Editing an antibody Fv against 8-oxo-dGTP diphosphatase

Target, 8-oxo-dGTP diphosphatase from Planctomycetota: MVAVVARRSRLLLIRRSDQVSAPGKFCFPGGAIEEGETEEEAVVRELREELGVRVQPVRRVWESCTEWGVHLSWWQSRLADDAPIVPNAAEVSHIGWYTIPEILGLSDLLSSNRQFLQKVLAGDIQLDLEP

Starting Fv, numbered sequentially along each chain: VH: EVQLVQSGAEVKKPGSSVKVSCKASGGTFRRSPISWVRQAPGQGLEWMGGIAVEDDVTNYAQKFQGRVTITADESTSTAYMELSSLRSEDTAVYYCARFHPEAPDSVASWGQGTLVTVSS VL: NFMLTQPHSVSESPGKTVTISCTRSSGGKMKDYTYWYQQRPGSAPTTVIYRNDKRPSGVPDRFSGSIDSSSNSASLTISGLKTEDEADYYCQSADSRNSQHVFGGGTKLTVL

Backbone model:
Amino acid sequence: MVAVVARRSRLLLIRRSDQVSAPGKFCFPGGAIEEGETEEEAVVRELREELGVRVQPVRRVWESCTEWGVHLSWWQSRLADDAPIVPNAAEVSHIGWYTIPEILGLSDLLSSNRQFLQKVLAGDIQLDLEP
Amino acid sequence: EVQLVQSGAEVKKPGSSVKVSCKASGGTFRRSPISWVRQAPGQGLEWMGGIAVEDDVTNYAQKFQGRVTITADESTSTAYMELSSLRSEDTAVYYCARFHPEAPDSVASWGQGTLVTVSS
Amino acid sequence: NFMLTQPHSVSESPGKTVTISCTRSSGGKMKDYTYWYQQRPGSAPTTVIYRNDKRPSGVPDRFSGSIDSSSNSASLTISGLKTEDEADYYCQSADSRNSQHVFGGGTKLTVL
């Protein structure tokens, strides 16, 4: 699953650490769904584990297949509080809040994430940027 | 029609390395990952790793981590797999294959296979 | 990591229907896409099903794929069996948790 967290017309992105696959790439936060876990539960758990934040899943906005054959569920979510973001340095080297044009200007953005944002700009996916 | 053409058979000694090439034709090299899969005589298919050229991302099977290096040259539409510290158990046919993303023009192709024989 | 379990062999007569199973053992539900490959003796594999249930161009529509979430399995179904369908069949899926890919052990289909 992938979490799309919006705040004040900006989206939360991470930069992957050197210790994980696709090292140094920018992407939306996310991870695998564990056994017995719903998509919503996975969003909550992964954001807590990767970023130390509490989020509220709102709705699935898209589903995609990566070039590796991995199924992705894209969940619009919002921060549950104003607590500081504390990245897990083993997995995440950087976090930031970006506008969509800023994200599309990143040279190291994963292609699956670029595809998502291109569909948002085309109007194929509706996001609430001011939740 | 023919999408993936591999380099020819090789005979190697234990402890050496082999580098197998896989040339893609058809103009979509960048969008489809190239995976490497081997098959020992009388055995099944075993994934070794792959490269997503568009993202410049390489993933390796845990079994081969540290012995396999997968690279790509976009200018020649060619992927490479190098396996080091060869053992007799590495005798197999090595295939390159494209993963199957969304579109029909990304239809999976398998290379013809490259026999690597490791013998003293 | 998970394993994909296939029957070692299946057999059936020409004109009949066969189903080959691919069951995910341990490590969670089968949620990533499943692919199916055909390999005739002495030949490279070819893809017969991608992304669970889709056929590449040139694969006959008598080949079909499905997912059964209740049994945590994928299936390849071949109707109207022909002698040319005699081959080994492999399923494959991603393990998104560790960026690995897993093949089933393969199923030898005999057409008698």

All structures and binding effects here are a prediction model's presumably reasonable guesses, not measurements.

Trial 1. Heavy-chain P33, in CDR-H1, rests against target E67 and W68. Assume P33V is introduced. Is binding predicted to drop? Result: No, it is predicted to rise. Valine touches the same two residues, so the contacts do not explain the gain, though removing proline's ring may let the loop settle more comfortably. This variant becomes the baseline, the best design so far, on which further edits are made.

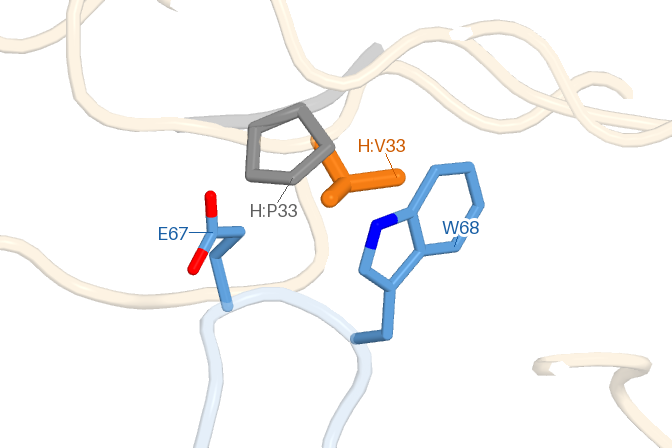
Heavy-chain P33V beside target E67 and W68, with the old side chain gray, the new one orange and target residues blue. Throughout, dashed lines are the polar contacts of just the one model drawn; the text goes by what most predictions agree on, which may be fewer bonds.

Trial 2. In CDR-H2, heavy-chain D55 hydrogen-bonds to target S111 and, through its backbone, K25, while lying against L110. Heavy-chain V57 touches target A22. Would the D55Y+V57L variant bind more weakly than the baseline, or more strongly? Result: Far more weakly, the prediction says. No reliable binding arrangement emerges. Losing aspartate's hydrogen bonds is a plausible cause, but the two edits cannot be separated here.

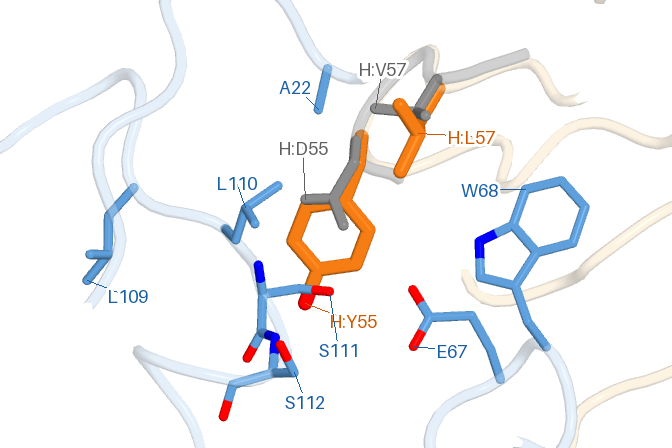
Heavy-chain D55Y+V57L laid onto the baseline pose, with target A22, L110 and S111.

Trial 3. Heavy-chain A52 in CDR-H2 touches target W68, and heavy-chain F99 in CDR-H3 meets target W68 and G69. Should A52R+F99Y be prioritized when choosing binders to make? Result: No, predicted binding falls sharply. The Fv cannot be placed with confidence. A long arginine may not fit where alanine sits, although this pair alone cannot establish that.

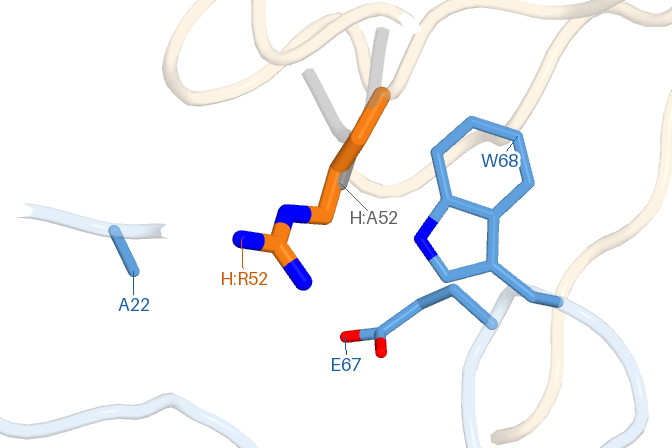
Heavy-chain A52R with target A22, E67 and W68.

Trial 4. Light-chain K31, in CDR-L1, only grazes target H71. What is the likely effect of K31R? Result: A predicted gain in binding, and the edit joins the baseline. Arginine lies against target I33 and hydrogen-bonds to the backbone of target E37, probably helped by its longer reach and broad donor group. Elsewhere, heavy-chain E102 gains a hydrogen bond to target Q115, and light-chain D32 gains contact with target V70.

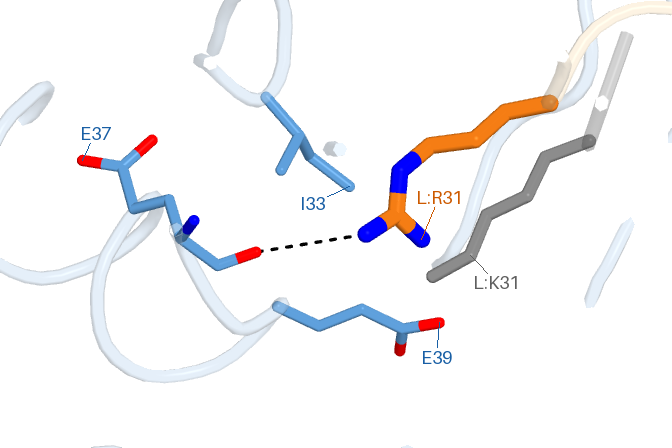
Light-chain K31R with target I33, E37 and E39.

Trial 5. Light-chain G28, in CDR-L1, now just brushes target E35. Is the Fv a worse binder after G28T? Result: No, it is predicted to bind about the same, and the baseline stands. Threonine's contact is equally faint, suggesting that this position contributes little. Heavy-chain P101 gains contact with target C65, while heavy-chain E102 loses its bond to target Q115.

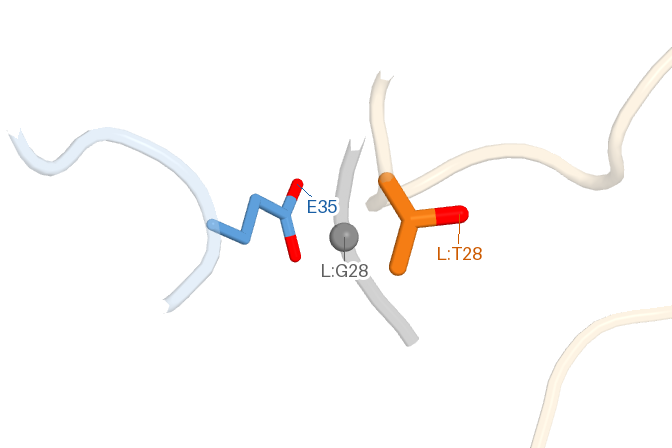
Light-chain G28T with target E35.

Trial 6. Heavy-chain R31, in CDR-H1, makes marginal contact with target E67. Does R31G reduce affinity? Result: No, computed affinity seems steady, and the edit is not kept. Glycine remains at the fringe of target E67. Despite their opposite charges, the arginine and glutamate apparently form no important pair.

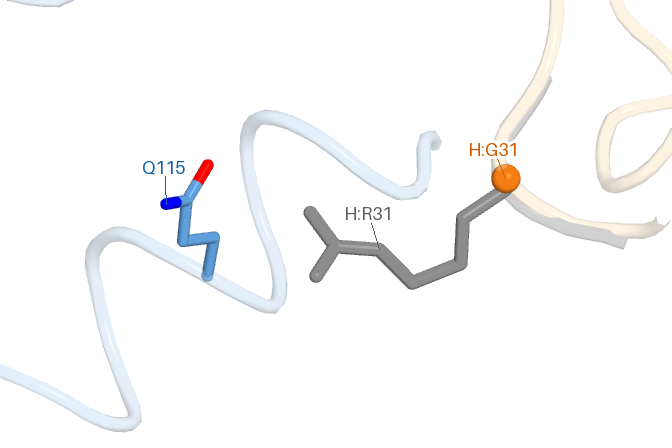
Heavy-chain R31G with target Q115.

Trial 7. Heavy-chain A52 sets its methyl group against target W68. Assume A52V is introduced. Is binding predicted to drop? Result: Yes, it is predicted to drop steeply. Valine touches both target E67 and W68, and CDR-H3 gains contacts, but heavy-chain E102 loses its bond to target Q115 and light-chain R97 leaves target A32. The branched side chain may crowd this spot and disturb the wider fit.

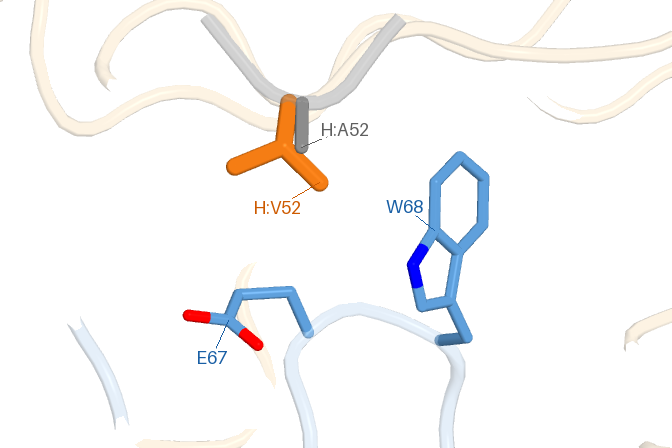
Heavy-chain A52V with target E67 and W68.

Trial 8. Heavy-chain V33 contacts target E67 and W68. Light-chain D32, in CDR-L1, touches target V70 and hydrogen-bonds to the backbone of target H71. Would heavy-chain V33W + light-chain D32N bind more weakly than the baseline, or more strongly? Result: Much weaker binding is predicted. The modelled complex is too uncertain to read contacts from. Tryptophan's bulk is the likelier cause, since asparagine nearly matches aspartate in shape, but neither edit is tested alone.

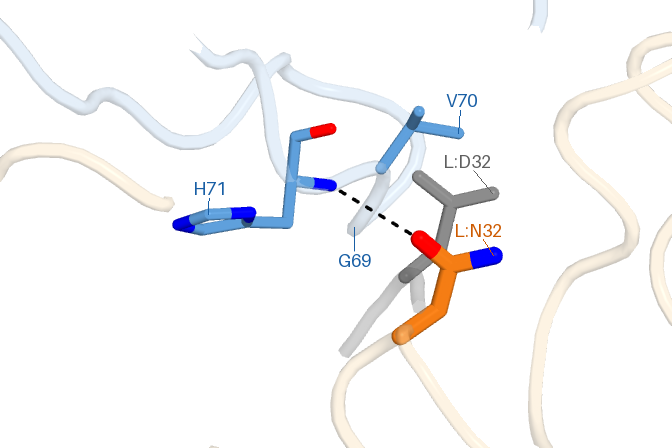
Light-chain D32N with target G69, V70 and H71.

Trial 9. Light-chain R31 reaches target I33 and the backbone of target E37. Should R31N be prioritized? Result: No, predicted binding falls. Asparagine merely skims target H71, apparently too short to replace arginine's contacts. The bond from heavy-chain E102 to target Q115 also disappears.

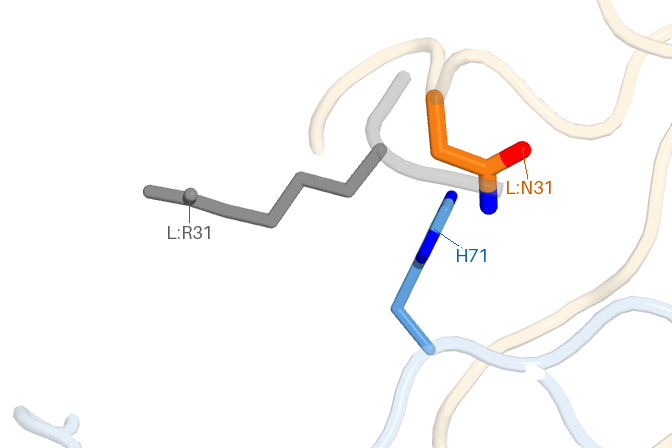
Light-chain R31N near target H71, with the old binder laid onto the new pose.

Trial 10. Light-chain S96, in CDR-L3, sits against target V70. What is the likely effect of S96F? Result: A loss in predicted binding. Phenylalanine keeps target V70 and adds target G31 and A32. Heavy-chain N59 gains a hydrogen bond to target S21, while heavy-chain E102 loses its bond to target Q115. These contacts do not clearly explain the loss, but the ring may be too large to fit comfortably.

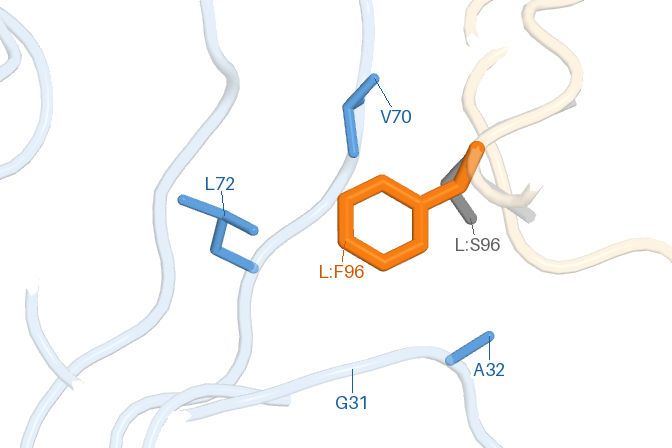
Light-chain S96F with target G31, A32, V70 and L72.

Trial 11. Light-chain D32 engages target V70 and the H71 backbone. Its neighbor, light-chain Y33, lies against target C65 and H71 and shares a backbone hydrogen bond with target G69. Is the Fv a worse binder after D32N+Y33P? Result: No, it is predicted to bind better, and both edits enter the baseline. Asparagine preserves aspartate's contacts, whereas proline, which has no backbone NH to donate, retains only target C65. The contacts alone do not explain the gain. Proline may stiffen the loop usefully, or removing a negative charge may suit this acidic target, but neither edit can be credited separately.

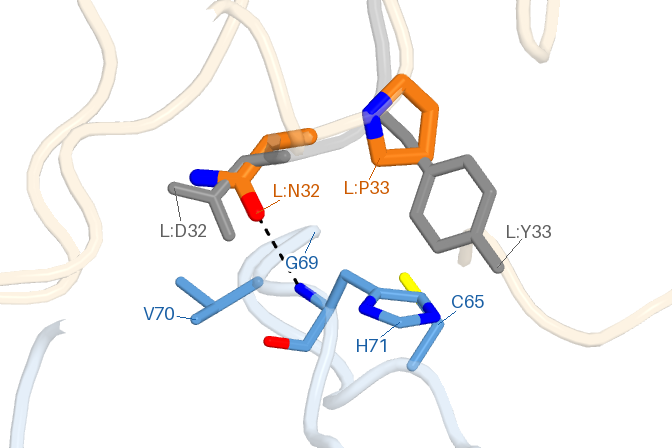
Light-chain D32N+Y33P with target C65, G69, V70 and H71.

Trial 12. Heavy-chain A52 now touches target E67 and W68, and light-chain R31 touches target I33 without its earlier hydrogen bond. Does heavy-chain A52S + light-chain R31I reduce affinity? Result: No, modelled affinity seems steady, so the baseline stays. Serine keeps target W68 and hydrogen-bonds to target E67, while isoleucine gives up target I33 and only grazes H71. Heavy-chain E54 also comes near the like-charged target E67. Gains and losses may cancel, and serine seems small enough for a site that valine does not suit.

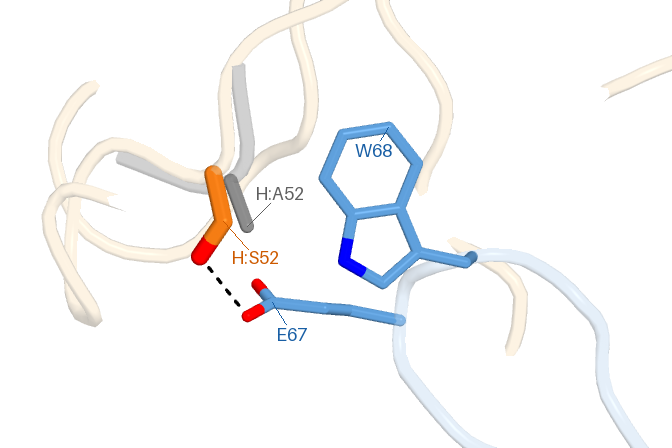
Heavy-chain A52S with target E67 and W68.

Trial 13. Heavy-chain G50, in CDR-H2, scarcely reaches target W68, while heavy-chain F99 covers target E67, W68 and G69. Assume G50Y+F99L is introduced. Is binding predicted to drop? Result: Yes, a large drop is predicted. Tyrosine meets target W68, leucine finds no stable contact, and the Fv shifts. Heavy-chain R98 forms a salt bridge with target E67, and heavy-chain H100 replaces heavy-chain A52 against target E67 and W68. Tyrosine may take space that the target's tryptophan needs, though losing the phenylalanine could also matter.

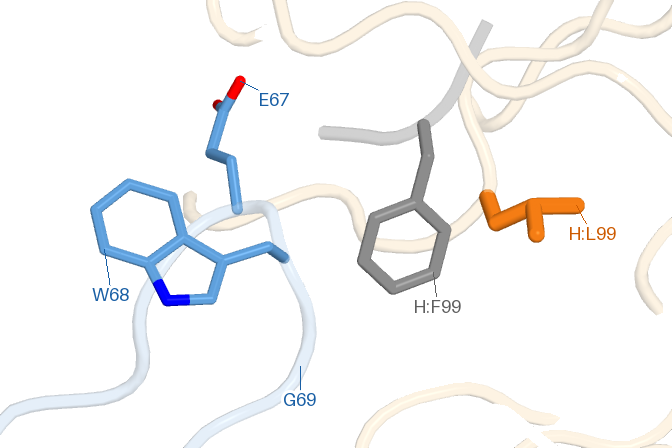
Heavy-chain F99L with target E67, W68 and G69.

Trial 14. Heavy-chain F99 lies across target E67, W68 and G69. Would the F99Y variant bind more weakly than the baseline, or more strongly? Result: Probably neither, as the predictions are roughly equal, and phenylalanine stays. Tyrosine only brushes target E67, so close packing here seems dispensable. This points to heavy-chain A52R as the problem in trial 3, although the baseline has since changed.

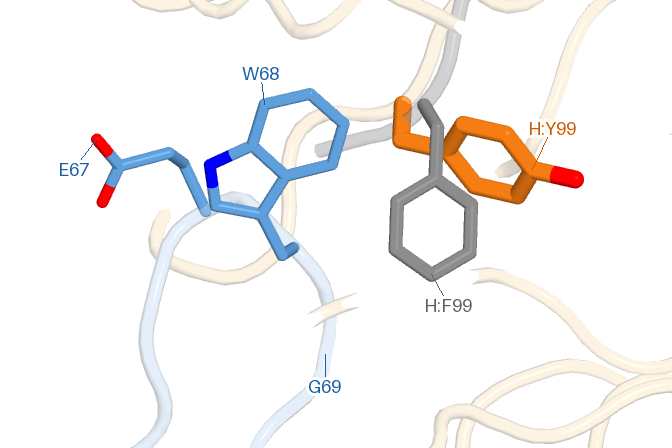
Heavy-chain F99Y with target E67, W68 and G69.

Trial 15. Heavy-chain E102, in CDR-H3, now makes only glancing contact with target C65 and Q115. Should E102K be prioritized? Result: There is no particular reason to, since predicted binding is unchanged, and it is not kept. Lysine hydrogen-bonds to target Q115. Glutamine can both donate and accept hydrogen bonds, which may explain why either charge is tolerated.

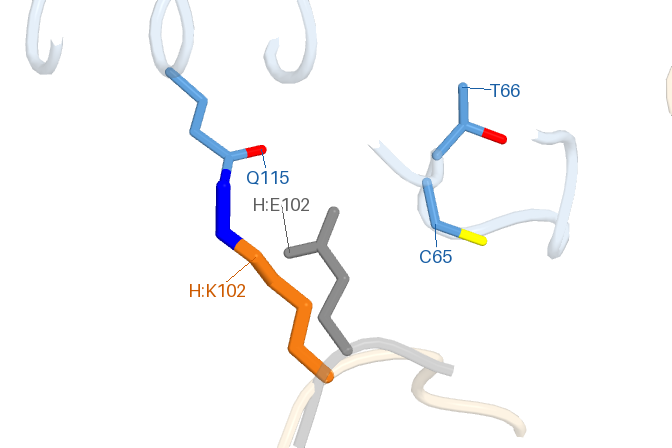
Heavy-chain E102K with target C65, T66 and Q115.

Trial 16. Heavy-chain N59, in CDR-H2, flanks target W68. What is the likely effect of N59L? Result: A predicted loss in binding. Leucine still touches target W68, but light-chain S99 loses contact with that residue, and light-chain H101 trades a hydrogen bond to its backbone for simple packing. Heavy-chain A52 also leaves target E67. The disturbance around the tryptophan may outweigh the contacts gained in CDR-L1.

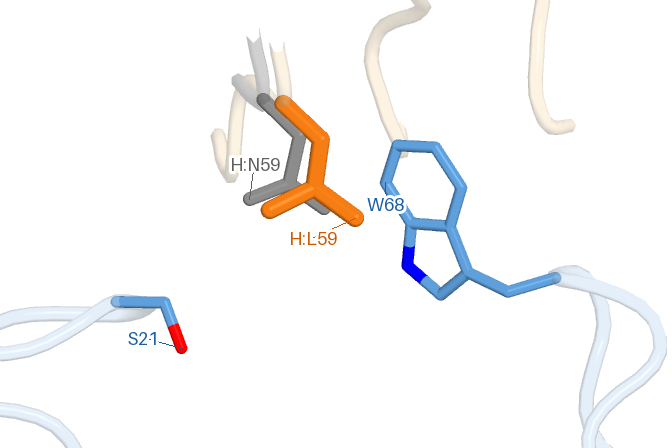
Heavy-chain N59L with target S21 and W68.

Trial 17. Heavy-chain D55 hydrogen-bonds to target K25 and S111, touches target L110, and sits near the like-charged target E67. Is the Fv a worse binder after D55M? Result: Yes, it is predicted to bind far worse. Methionine rests against target K25 and L110 but makes none of those hydrogen bonds. They apparently matter more than relief from charge repulsion or a new bond from heavy-chain E102 to the target C65 backbone, a reading that also fits trial 2.

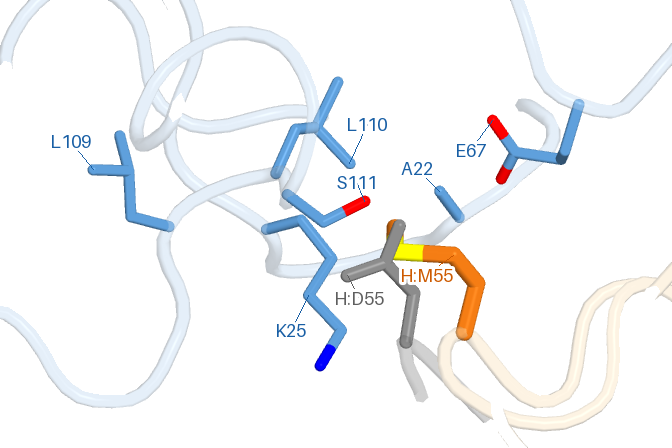
Heavy-chain D55M with target K25, E67, L110 and S111.

The best design comes from trial 11 and carries heavy-chain P33V with light-chain K31R+D32N+Y33P. It is predicted to bind far better than the starting Fv, with a confidently modelled interface.

Final sequence: VH: EVQLVQSGAEVKKPGSSVKVSCKASGGTFRRSVISWVRQAPGQGLEWMGGIAVEDDVTNYAQKFQGRVTITADESTSTAYMELSSLRSEDTAVYYCARFHPEAPDSVASWGQGTLVTVSS VL: NFMLTQPHSVSESPGKTVTISCTRSSGGKMRNPTYWYQQRPGSAPTTVIYRNDKRPSGVPDRFSGSIDSSSNSASLTISGLKTEDEADYYCQSADSRNSQHVFGGGTKLTVL

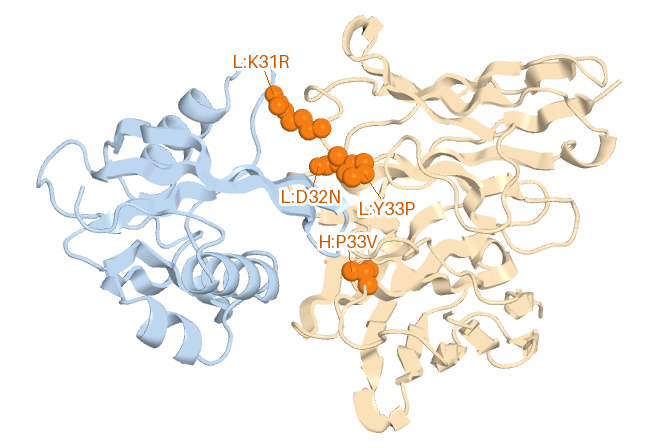
The final complex, with the target pale blue, the binder pale orange and side chains that differ from the start as orange spheres.

For this target, the predictions favor a close, uncrowded fit around its E67 and W68 loop. That means valine over proline at heavy-chain 33, a small alanine or perhaps serine at heavy-chain 52, asparagine over leucine at heavy-chain 59, and probably glycine at heavy-chain 50. Heavy-chain 99 accepts phenylalanine or tyrosine. A second anchor appears to be heavy-chain D55, whose short polar side chain hydrogen-bonds to target S111.

On the light chain, the predictions favor arginine over lysine or asparagine at 31, reaching target I33, and the N32 and P33 pair beside target C65, V70 and H71. Light-chain 28 and heavy-chain 31 and 102 seem indifferent to the edits tried. The predictions argue against large hydrophobic replacements at heavy-chain 55, phenylalanine at light-chain 96, and branched or bulky residues at heavy-chain 52, even where these add contacts. Paired edits suggest also avoiding large aromatics at heavy-chain 33 and 50.